The target is a pyridoxamine 5'-phosphate oxidase-like domain-containing protein from Lactobacillaceae, and the binder is an antibody Fv.

Target sequence: MEQNGLEKVFDGANKLAYATSIDGIPNLRIVNFVWEKETPNIIYFASVRDSKGVQEFLSSEKIAFSTVPEEGNAHVASNNAVGIASKRTLAEMKDKFLADVPDFDKVLALIGDQLDVYEIHIQSTEADLGLGNGTKQVKF

Starting antibody: VH: QVQLVQSGAEVKKPGASVKVSCKASGYIFIKYYINWVRQAPGQGLEWMGEIFPVDADTYYDEKFQGRVTMTRDTSISTAYMELSRLRSDDTAVYYCARFDTPRNGGFDYWGQGTTVTVSS VL: DIQMTQSPSFLSASVGDRVTITCRASQSVYNQLAWYQQKPEKAPKRLIYKASNLDSGVPSRFSGSGSGTEFTLTISSLQPEDFATYYCQQYKSNPYTFGQGTKLEIK

Predicted starting complex, target first:
């Protein structure tokens, strides 16, 4: 799948669900994300530091995820990704989050001091282009 | 627990290359940056660069750009640093070190060091 | 690049003394500053991260303070095993530069 097709699918969503596995027990969380075409293998999200979800995300050797499109069925999904805490700060990424995530200004006002940035590093992914356009495999 | 074990001492001629290995254990190797630091005899610590093992993304100090290559083999949890076109002033102890979680930062675990001697 | 300058470069002190080593950054590194101890023929060991957080297993006589461009490492009561070379390091931005070191000798 071409980078332009990947960009179109990512731009059609602002949420993803990610799954972890700890001692065989799965957990699932939904987060708002941002994505930059200059680093197509990296998805960023903000979450409360030290939360249960963050502990799961950082402790799971691999994670799975799927974007959740606002319309239709086009999505990017993977079971071959790695979650880490980001070296980028919320202050550094604030404008991107404000631009891409609905109501992020309200989130900042309420709990901004509690948020850190996290990264999903995609090793391989499958993009569904929706409505019979097929699925494509992308390796990074 | 967490360990970084480096390859043994090397003696090289000027113009040669050296490749130092750093085998990690006790943690999820792909979730932490590995940094390389050198120390010439009687001198301070000098940061050389870093690698992120998941995607092999690297950043090198400008003074080593063009001569240093940092790589890794995730199947054996090992990072490598190769320095080419060696000069006598490359004689140093070379360390690998793990960058802590970004919330903490700094280098929390260090390899034992690898002495590289460059002499004619 | 952010330059890190330590002072003093060399310090002689007696067991029981209070010792202070300073580190200045050429531009703000916020609190992204670590302190390391290195003994002869050994790898460095982190003492302090994030300017003031004591690493696990480090004696409470060590402390760090400062933010922005000025930082200090303090040993409140020097012990024989504390004699070593000490380095500060910023990790705010690449390259992660070290100070030139402070060699602490016992009188």
């Amino acid at each position: 799948m071409e980078q332009n097709g990947l960009e179109k699918v990512f731009d059609g969503a602002n949420k993803l669900a990610y799954a972890t596995s700890i001692d065989g027990i799965p957990n699932l969380r939904i987060v708002n994300f941002v994505w930059e075409k200059e680093t197509p293998n990296i998805i960023y999200f903000a979450s409360v530091r030290d939360s249960k979800g963050v502990q799961e995300f950082l402790s799971s050797e691999k994670i799975a995820f799927s974007t959740v499109p606002e319309e239709g069925n086009a999505h990017v999904a993977s079971n071959n990704a790695v979650g880490i805490a980001s070296k980028r700060t919320l202050a550094e990424m604030k404008d991107k989050f404000l631009a891409d995530v609905p109501d992020f200004d309200k989130v900042l006002a309420l709990i901004g001091d509690q948020l850190d940035v996290y990264e999903i590093h995609i090793q391989s992914t499958e993009a569904d282009l929706g409505l019979g356009n097929g699925t494509k495999q992308v390796k990074f | 627990q967490v360990q970084l074990v480096q390859s043994g001492a090397e003696v090289k001629k000027p113009g040669a290359s050296v490749k130092v290995s750093c085998k990690a254990s006790g943690y999820i190797f792909i979730k932490y940056y590995i940094n390389w630091v050198r120390q010439a005899p009687g001198q301070g610590l000098e940061w050389m660069g870093e690698i992120f093992p998941v995607d092999a993304d690297t950043y090198y100090d400008e003074k080593f750009q063009g001569r240093v290559t940092m790589t890794r083999d995730t199947s054996i949890s090992t990072a490598y640093m190769e320095l080419s076109r060696l000069r006598s002033d490359d004689t140093a102890v070379y360390y690998c070190a793990r960058f802590d979680t970004p919330r903490n930062g700094g280098f929390d675990y260090w390899g034992q060091g690898t002495t590289v001697t460059v002499s004619s | 690049d952010i330059q890190m300058t330590q002072s003093p470069s060399f310090l002689s002190a007696s067991v029981g003394d209070r010792v202070t080593i300073t580190c200045r950054a050429s531009q703000s590194v916020y609190n992204q500053l670590a302190w390391y101890q290195q003994k002869p023929e050994k790898a460095p060991k982190r003492l302090i991260y994030k300017a003031s957080n004591l690493d696990s297993g480090v004696p409470s006589r060590f402390s760090g303070s400062g933010s922005g461009t000025e930082f200090t490492l303090t040993i409140s009561s020097l012990q024989p095993e504390d004699f070593a070379t000490y380095y500060c390091q910023q990790y705010k931005s690449n390259p992660y530069t070290f100070g030139q070191g402070t060699k602490l000798e016992i009188k």

The site takes in a helix end and loop at target F57 to E61, a strand and loop at V82 to K87, and neighbours such as H121. Numbering is sequential along each chain, not by an antibody scheme. All structures and outcomes here are computed rather than measured. Each design makes one substitution in the working design, meaning the best so far.

Light-chain Y96 hydrogen-bonds to target K87. How does Y96F affect the bound state?

It is predicted to be destabilised. No reliable pose emerges, but phenylalanine lacks only the hydroxyl, so losing that hydrogen bond is the likely cause.

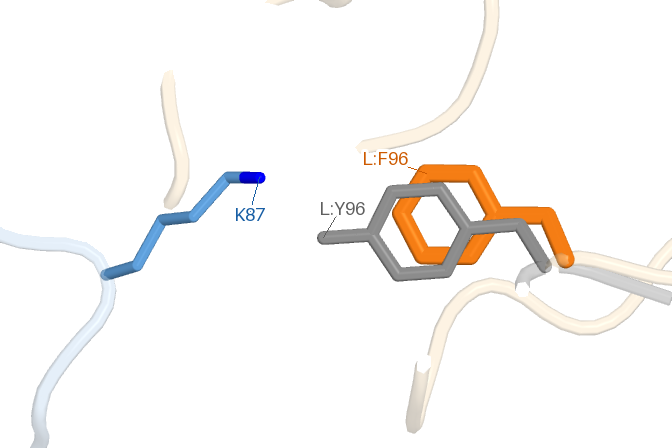
Light-chain Y96F, with the old side chain in gray, the new one in orange and target K87 in blue. Only one of the repeated predictions is pictured each time, with dashes for its possible hydrogen bonds; the text goes by what most predictions agree on, which may be fewer bonds.

Can I order light-chain Y96R, replacing the same partner of target K87, without worrying about losing binding?

No, predicted binding drops sharply. The pose is uncertain, though arginine would plausibly bring a repelling positive charge close to the target lysine.

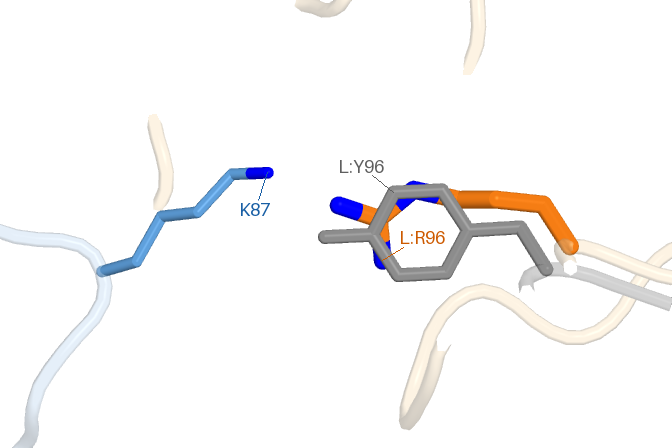
Light-chain Y96R beside target K87.

Heavy-chain K31 hydrogen-bonds to the backbone of target F57, L58, S60 and G83 and rests against V82 and I84. Does K31Y send binding up, down or leave it flat?

Far down, in the prediction, with no dependable pose. A tyrosine ring probably cannot replace an ammonium group held among backbone carbonyls.

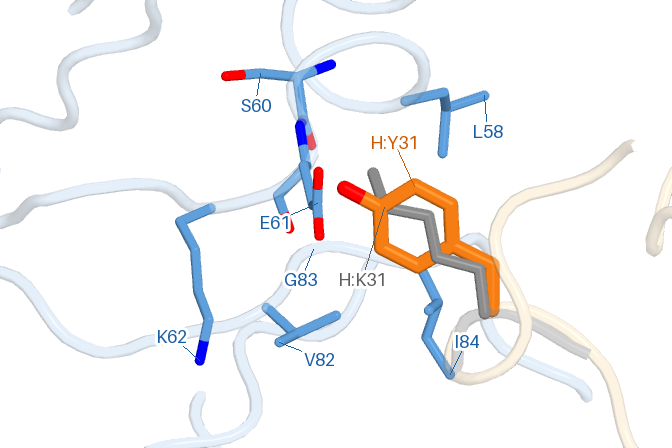
Heavy-chain K31Y laid onto the earlier pose, with target L58, S60, V82, G83 and I84.

What happens to the bound state when heavy-chain K31M replaces that backbone-binding lysine?

It is predicted to be greatly destabilised, and the geometry is unresolved. Methionine is similarly long and flexible but uncharged, which suggests that shape alone is not enough.

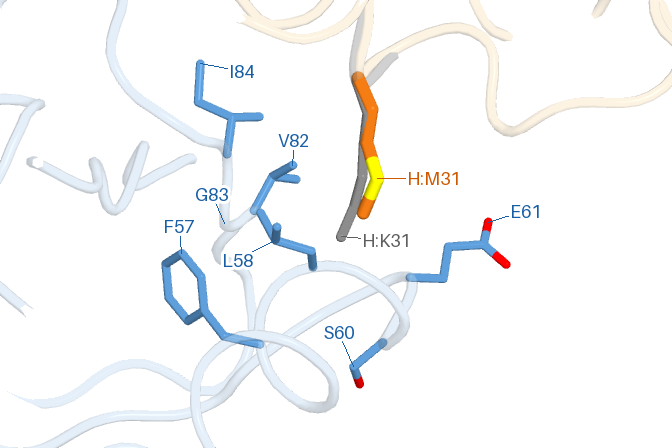
Heavy-chain K31M laid onto the earlier pose, with target F57, L58, S60 and G83.

Heavy-chain R103 forms a salt bridge with target D50 while lying against the like-charged R49. Can I order R103Q without losing binding?

Yes, binding is expected to hold steady. Glutamine only brushes target A85, D116 and Y118, and shedding an attraction and a repulsion together may cancel out. The starting antibody remains the working design.

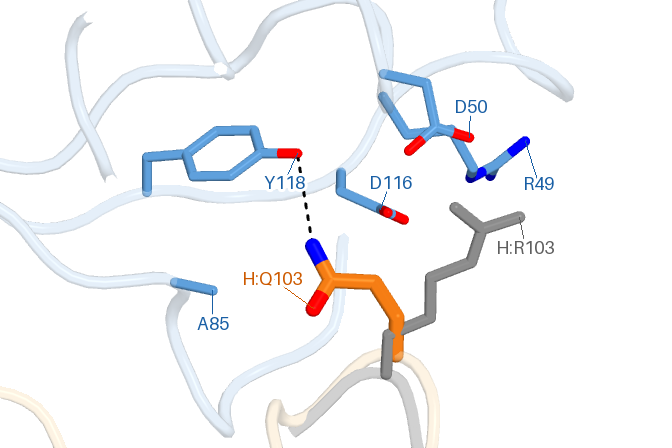
Heavy-chain R103Q with target R49, D50, A85, D116 and Y118.

Heavy-chain T101, in CDR-H3, has no consistent contact with the target. Up, down or flat: how does T101L affect binding?

Up, as modelled, and T101L joins the working design. Leucine grazes target A85, while heavy-chain K31 loses its hydrogen bond to target L58. A larger nonpolar group may suit the strand surface, but these contacts hardly explain the gain.

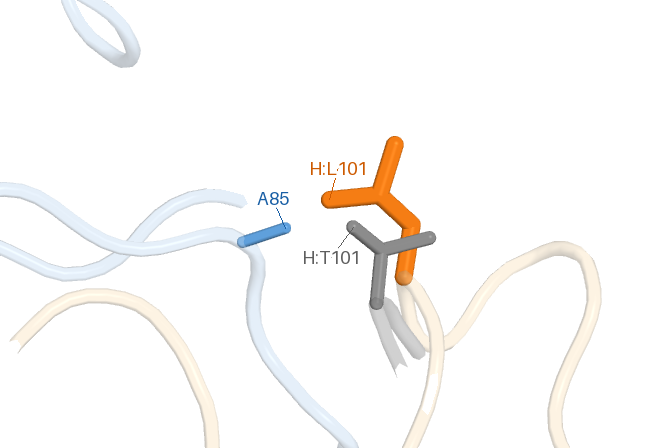
Heavy-chain T101L beside target A85.

Heavy-chain Y33 lies against target K87. How would you characterise the impact of Y33G?

The modelled bound state is destabilised. Glycine makes no lasting contact, heavy-chain V54 takes over from F52 against target H121, and heavy-chain K31 regains its bond to target L58. The ring probably matters as a support for the target lysine's hydrocarbon stem, and the working design keeps it.

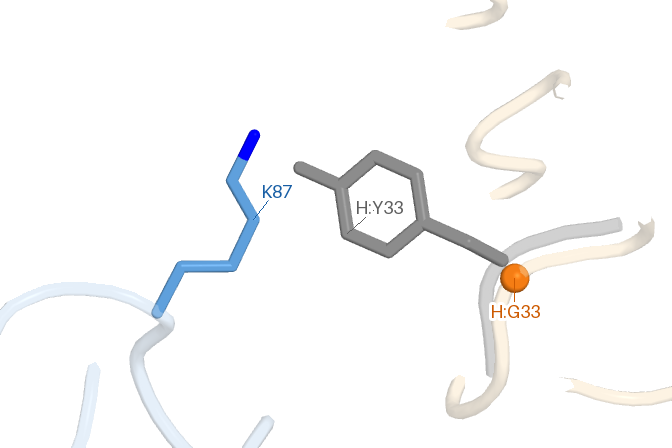
Heavy-chain Y33G beside target K87.

Heavy-chain F52 sits against target I84 and H121. Is F52L safe to order?

Yes, predicted binding improves, and F52L is carried forward with T101L. Leucine keeps the contact with target I84 but leaves H121. Heavy-chain K31 recovers its bond to target L58 and its packing against V82 and I84, so the smaller side chain may let the neighbouring loop settle better.

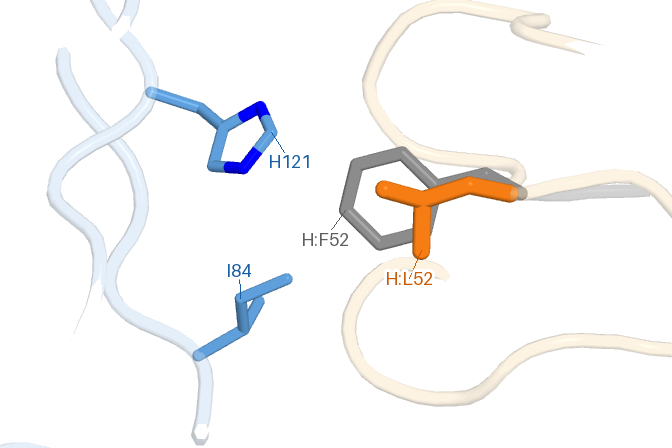
Heavy-chain F52L with target I84 and H121.

Heavy-chain E50 makes a salt bridge with target K87. Is binding up, down or flat with E50I?

Down, by prediction. Isoleucine scarcely reaches target K87. Heavy-chain L101 gains packing on target A85 and K87, while heavy-chain F99 loses K87 and heavy-chain P102 loses A85 and S86. The likeliest cost is leaving the target lysine without its counter-charge.

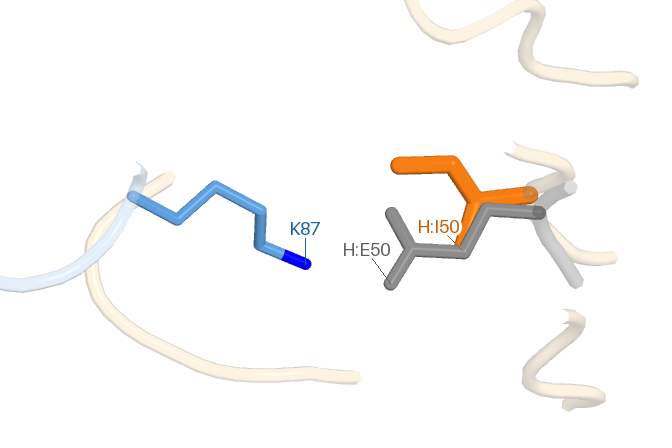
Heavy-chain E50I beside target K87.

Heavy-chain K31 now touches target L58, V82 and I84 alongside its backbone hydrogen bonds. What does K31W do to the bound state?

It is strongly destabilised in the prediction, with no trustworthy pose. Tryptophan's extra nonpolar surface apparently cannot make up for the charged tip, and its bulk may not fit.

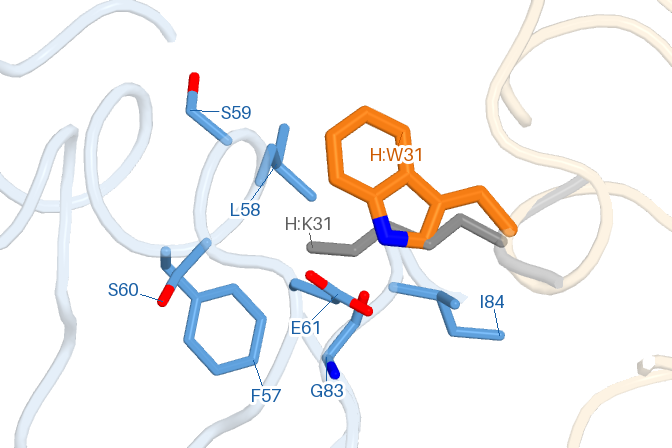
Heavy-chain K31W with target F57, L58, S60, G83 and I84.

Can I order heavy-chain K31N, exchanging that same backbone-binding lysine for asparagine, and keep binding?

No, a large drop is expected, and the pose is unreliable. Asparagine can donate hydrogen bonds, but it is neutral and probably too short to reach the carbonyls.

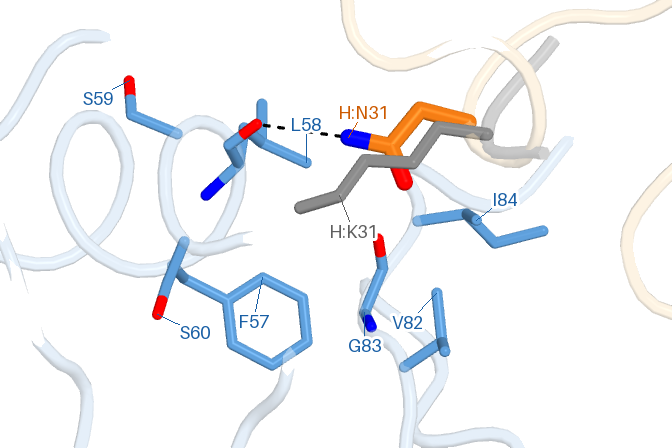
Heavy-chain K31N with target F57, L58, S60, V82 and G83.

Heavy-chain L101 lightly touches target L58 and A85. Up, down or flat for L101R?

Predicted binding goes down, so leucine stays. Arginine finds no steady partner. Since threonine also ranks below leucine, the position seems to prefer nonpolar character over length alone.

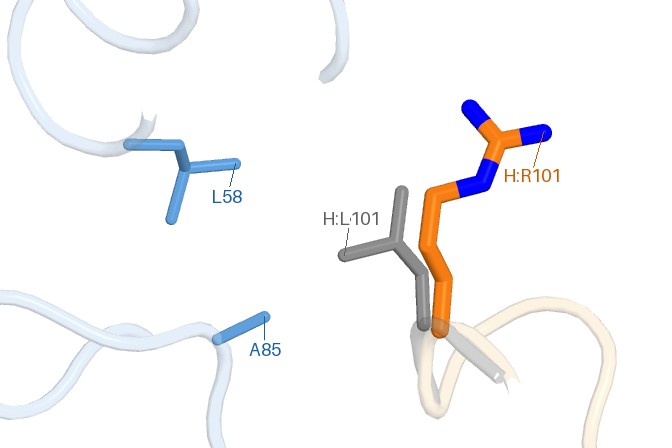
Heavy-chain L101R with target L58 and A85.

Heavy-chain R103 still pairs with target D50 and sits close to R49. How does R103K affect the bound state?

It is essentially unaltered in the prediction, and arginine stays. Lysine keeps the salt bridge to target D50 and avoids R49. Taken with the glutamine result, this suggests that the position contributes little overall.

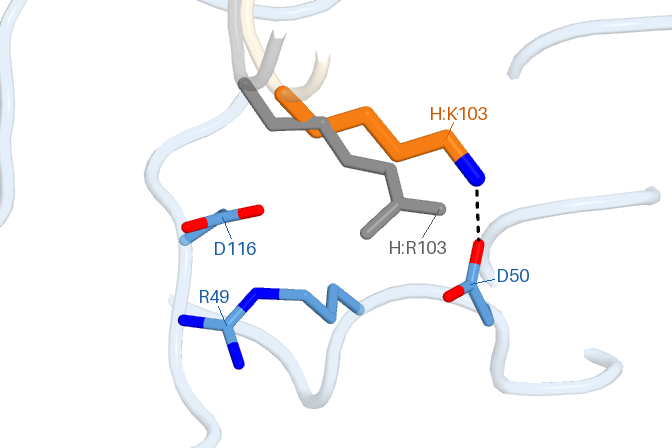
Heavy-chain R103K with target R49, D50 and D116.

Heavy-chain P102 rests on target A85, S86 and K87. Can I order P102S without worrying?

Yes, computed binding holds about steady, though the substitution is not carried forward. Serine only skims target A85, heavy-chain K31 loses its packing on target L58, and heavy-chain R103 loses its salt bridge. Heavy-chain L101 settles onto target I84 and A85, which may compensate.

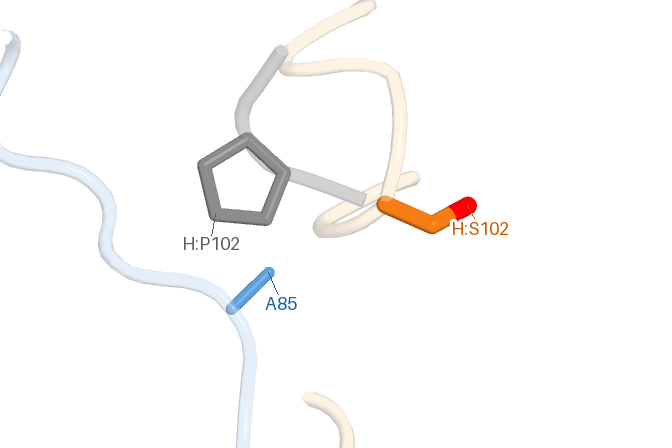
Heavy-chain P102S beside target A85, with the old binder laid onto the new pose.

Heavy-chain V54 contacts target V82 and H121. Does V54N move binding up, down or not at all?

Down, as computed, so valine stays. Asparagine lies against target V82 and I84 and hydrogen-bonds to Q123, but heavy-chain D55 loses its hydrogen bond to target H121. The new bond probably fails to repay that loss and the cost of placing an amide on a nonpolar patch.

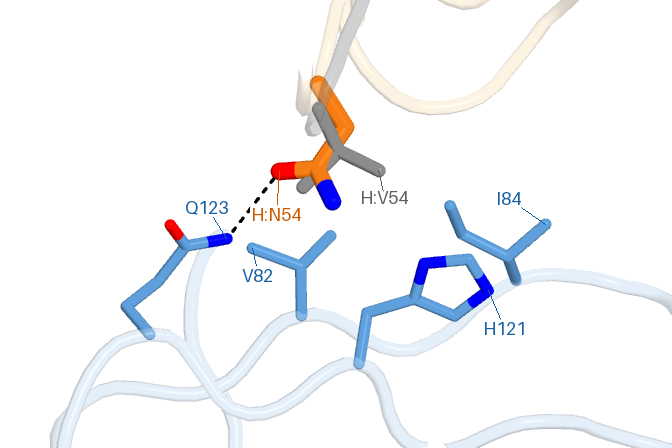
Heavy-chain V54N with target V82, I84, H121 and Q123.

Heavy-chain K31 links the target's helix end to the backbone of its G83. What is the impact of K31L on the bound state?

It is predicted to be severely destabilised, and no pose can be trusted. Leucine might suit the nonpolar neighbours, but its side chain can make none of lysine's hydrogen bonds.

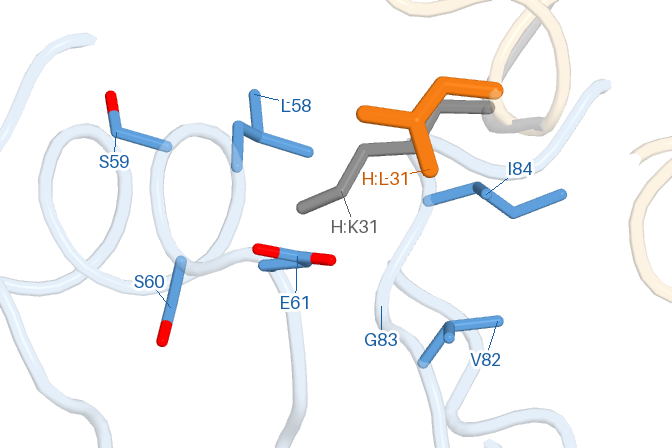
Heavy-chain K31L with target L58, S60, V82, G83 and I84.

Heavy-chain N104 makes no stable contact with the target. Can I order N104L without losing binding?

Yes, binding is expected to improve, and N104L enters the working design. The new leucine presses against target K87, and heavy-chain L101 gains packing on target I84, A85 and K87. Heavy-chain F99 gives up target K87, and heavy-chain P102 gives up A85 and S86. The leucines may cover this stretch better than the residues they take over from.

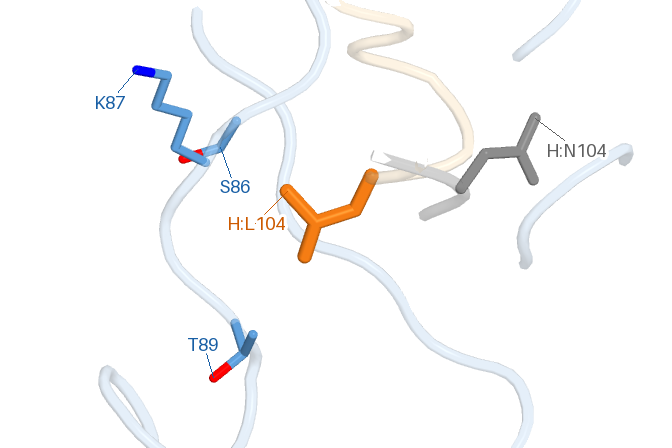
Heavy-chain N104L with target S86, K87 and T89.

Which design ranks best overall?

It is the one carrying heavy-chain F52L, T101L and N104L. Its predicted binding is far better than that of the start, and its interface is modelled with confidence.

Final antibody: VH: QVQLVQSGAEVKKPGASVKVSCKASGYIFIKYYINWVRQAPGQGLEWMGEILPVDADTYYDEKFQGRVTMTRDTSISTAYMELSRLRSDDTAVYYCARFDLPRLGGFDYWGQGTTVTVSS VL: DIQMTQSPSFLSASVGDRVTITCRASQSVYNQLAWYQQKPEKAPKRLIYKASNLDSGVPSRFSGSGSGTEFTLTISSLQPEDFATYYCQQYKSNPYTFGQGTKLEIK

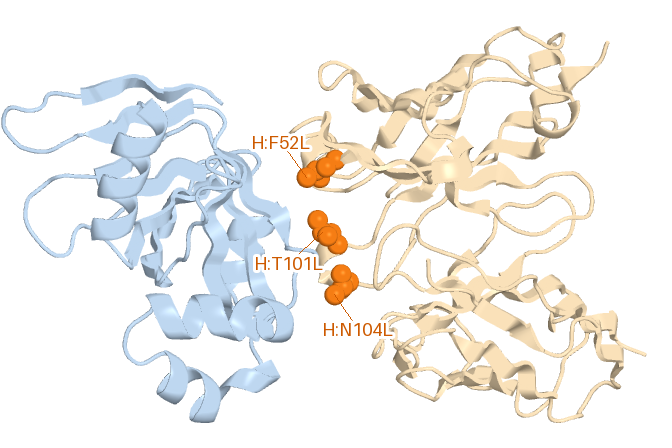
The whole final complex, with the target in pale blue, the binder in pale orange and the side chains that differ from the start as orange spheres.

What does this target want from a binder?

Above all, the predictions favor lysine at heavy-chain position 31, where it reaches the backbone of target F57, L58, S60 and G83. Carbonyls exposed at the end of a helix are natural partners for a positive charge, and the aromatic, aliphatic and amide replacements tried all fare far worse.

They also favor surrounding target K87 with complementary groups: a negative charge from heavy-chain E50, a hydroxyl from light-chain Y96, and packing from heavy-chain Y33 and L104. Along target V82 to A85 they prefer moderately sized aliphatic side chains, namely heavy-chain L52, V54 and L101. Heavy-chain positions 102 and 103 tolerate the substitutions tried.

The changes to avoid, on these predictions, are replacing heavy-chain K31, removing the acid, hydroxyl or tyrosine ring around target K87, setting a positive charge beside that target lysine, and putting polar or charged side chains against the strand's nonpolar surface.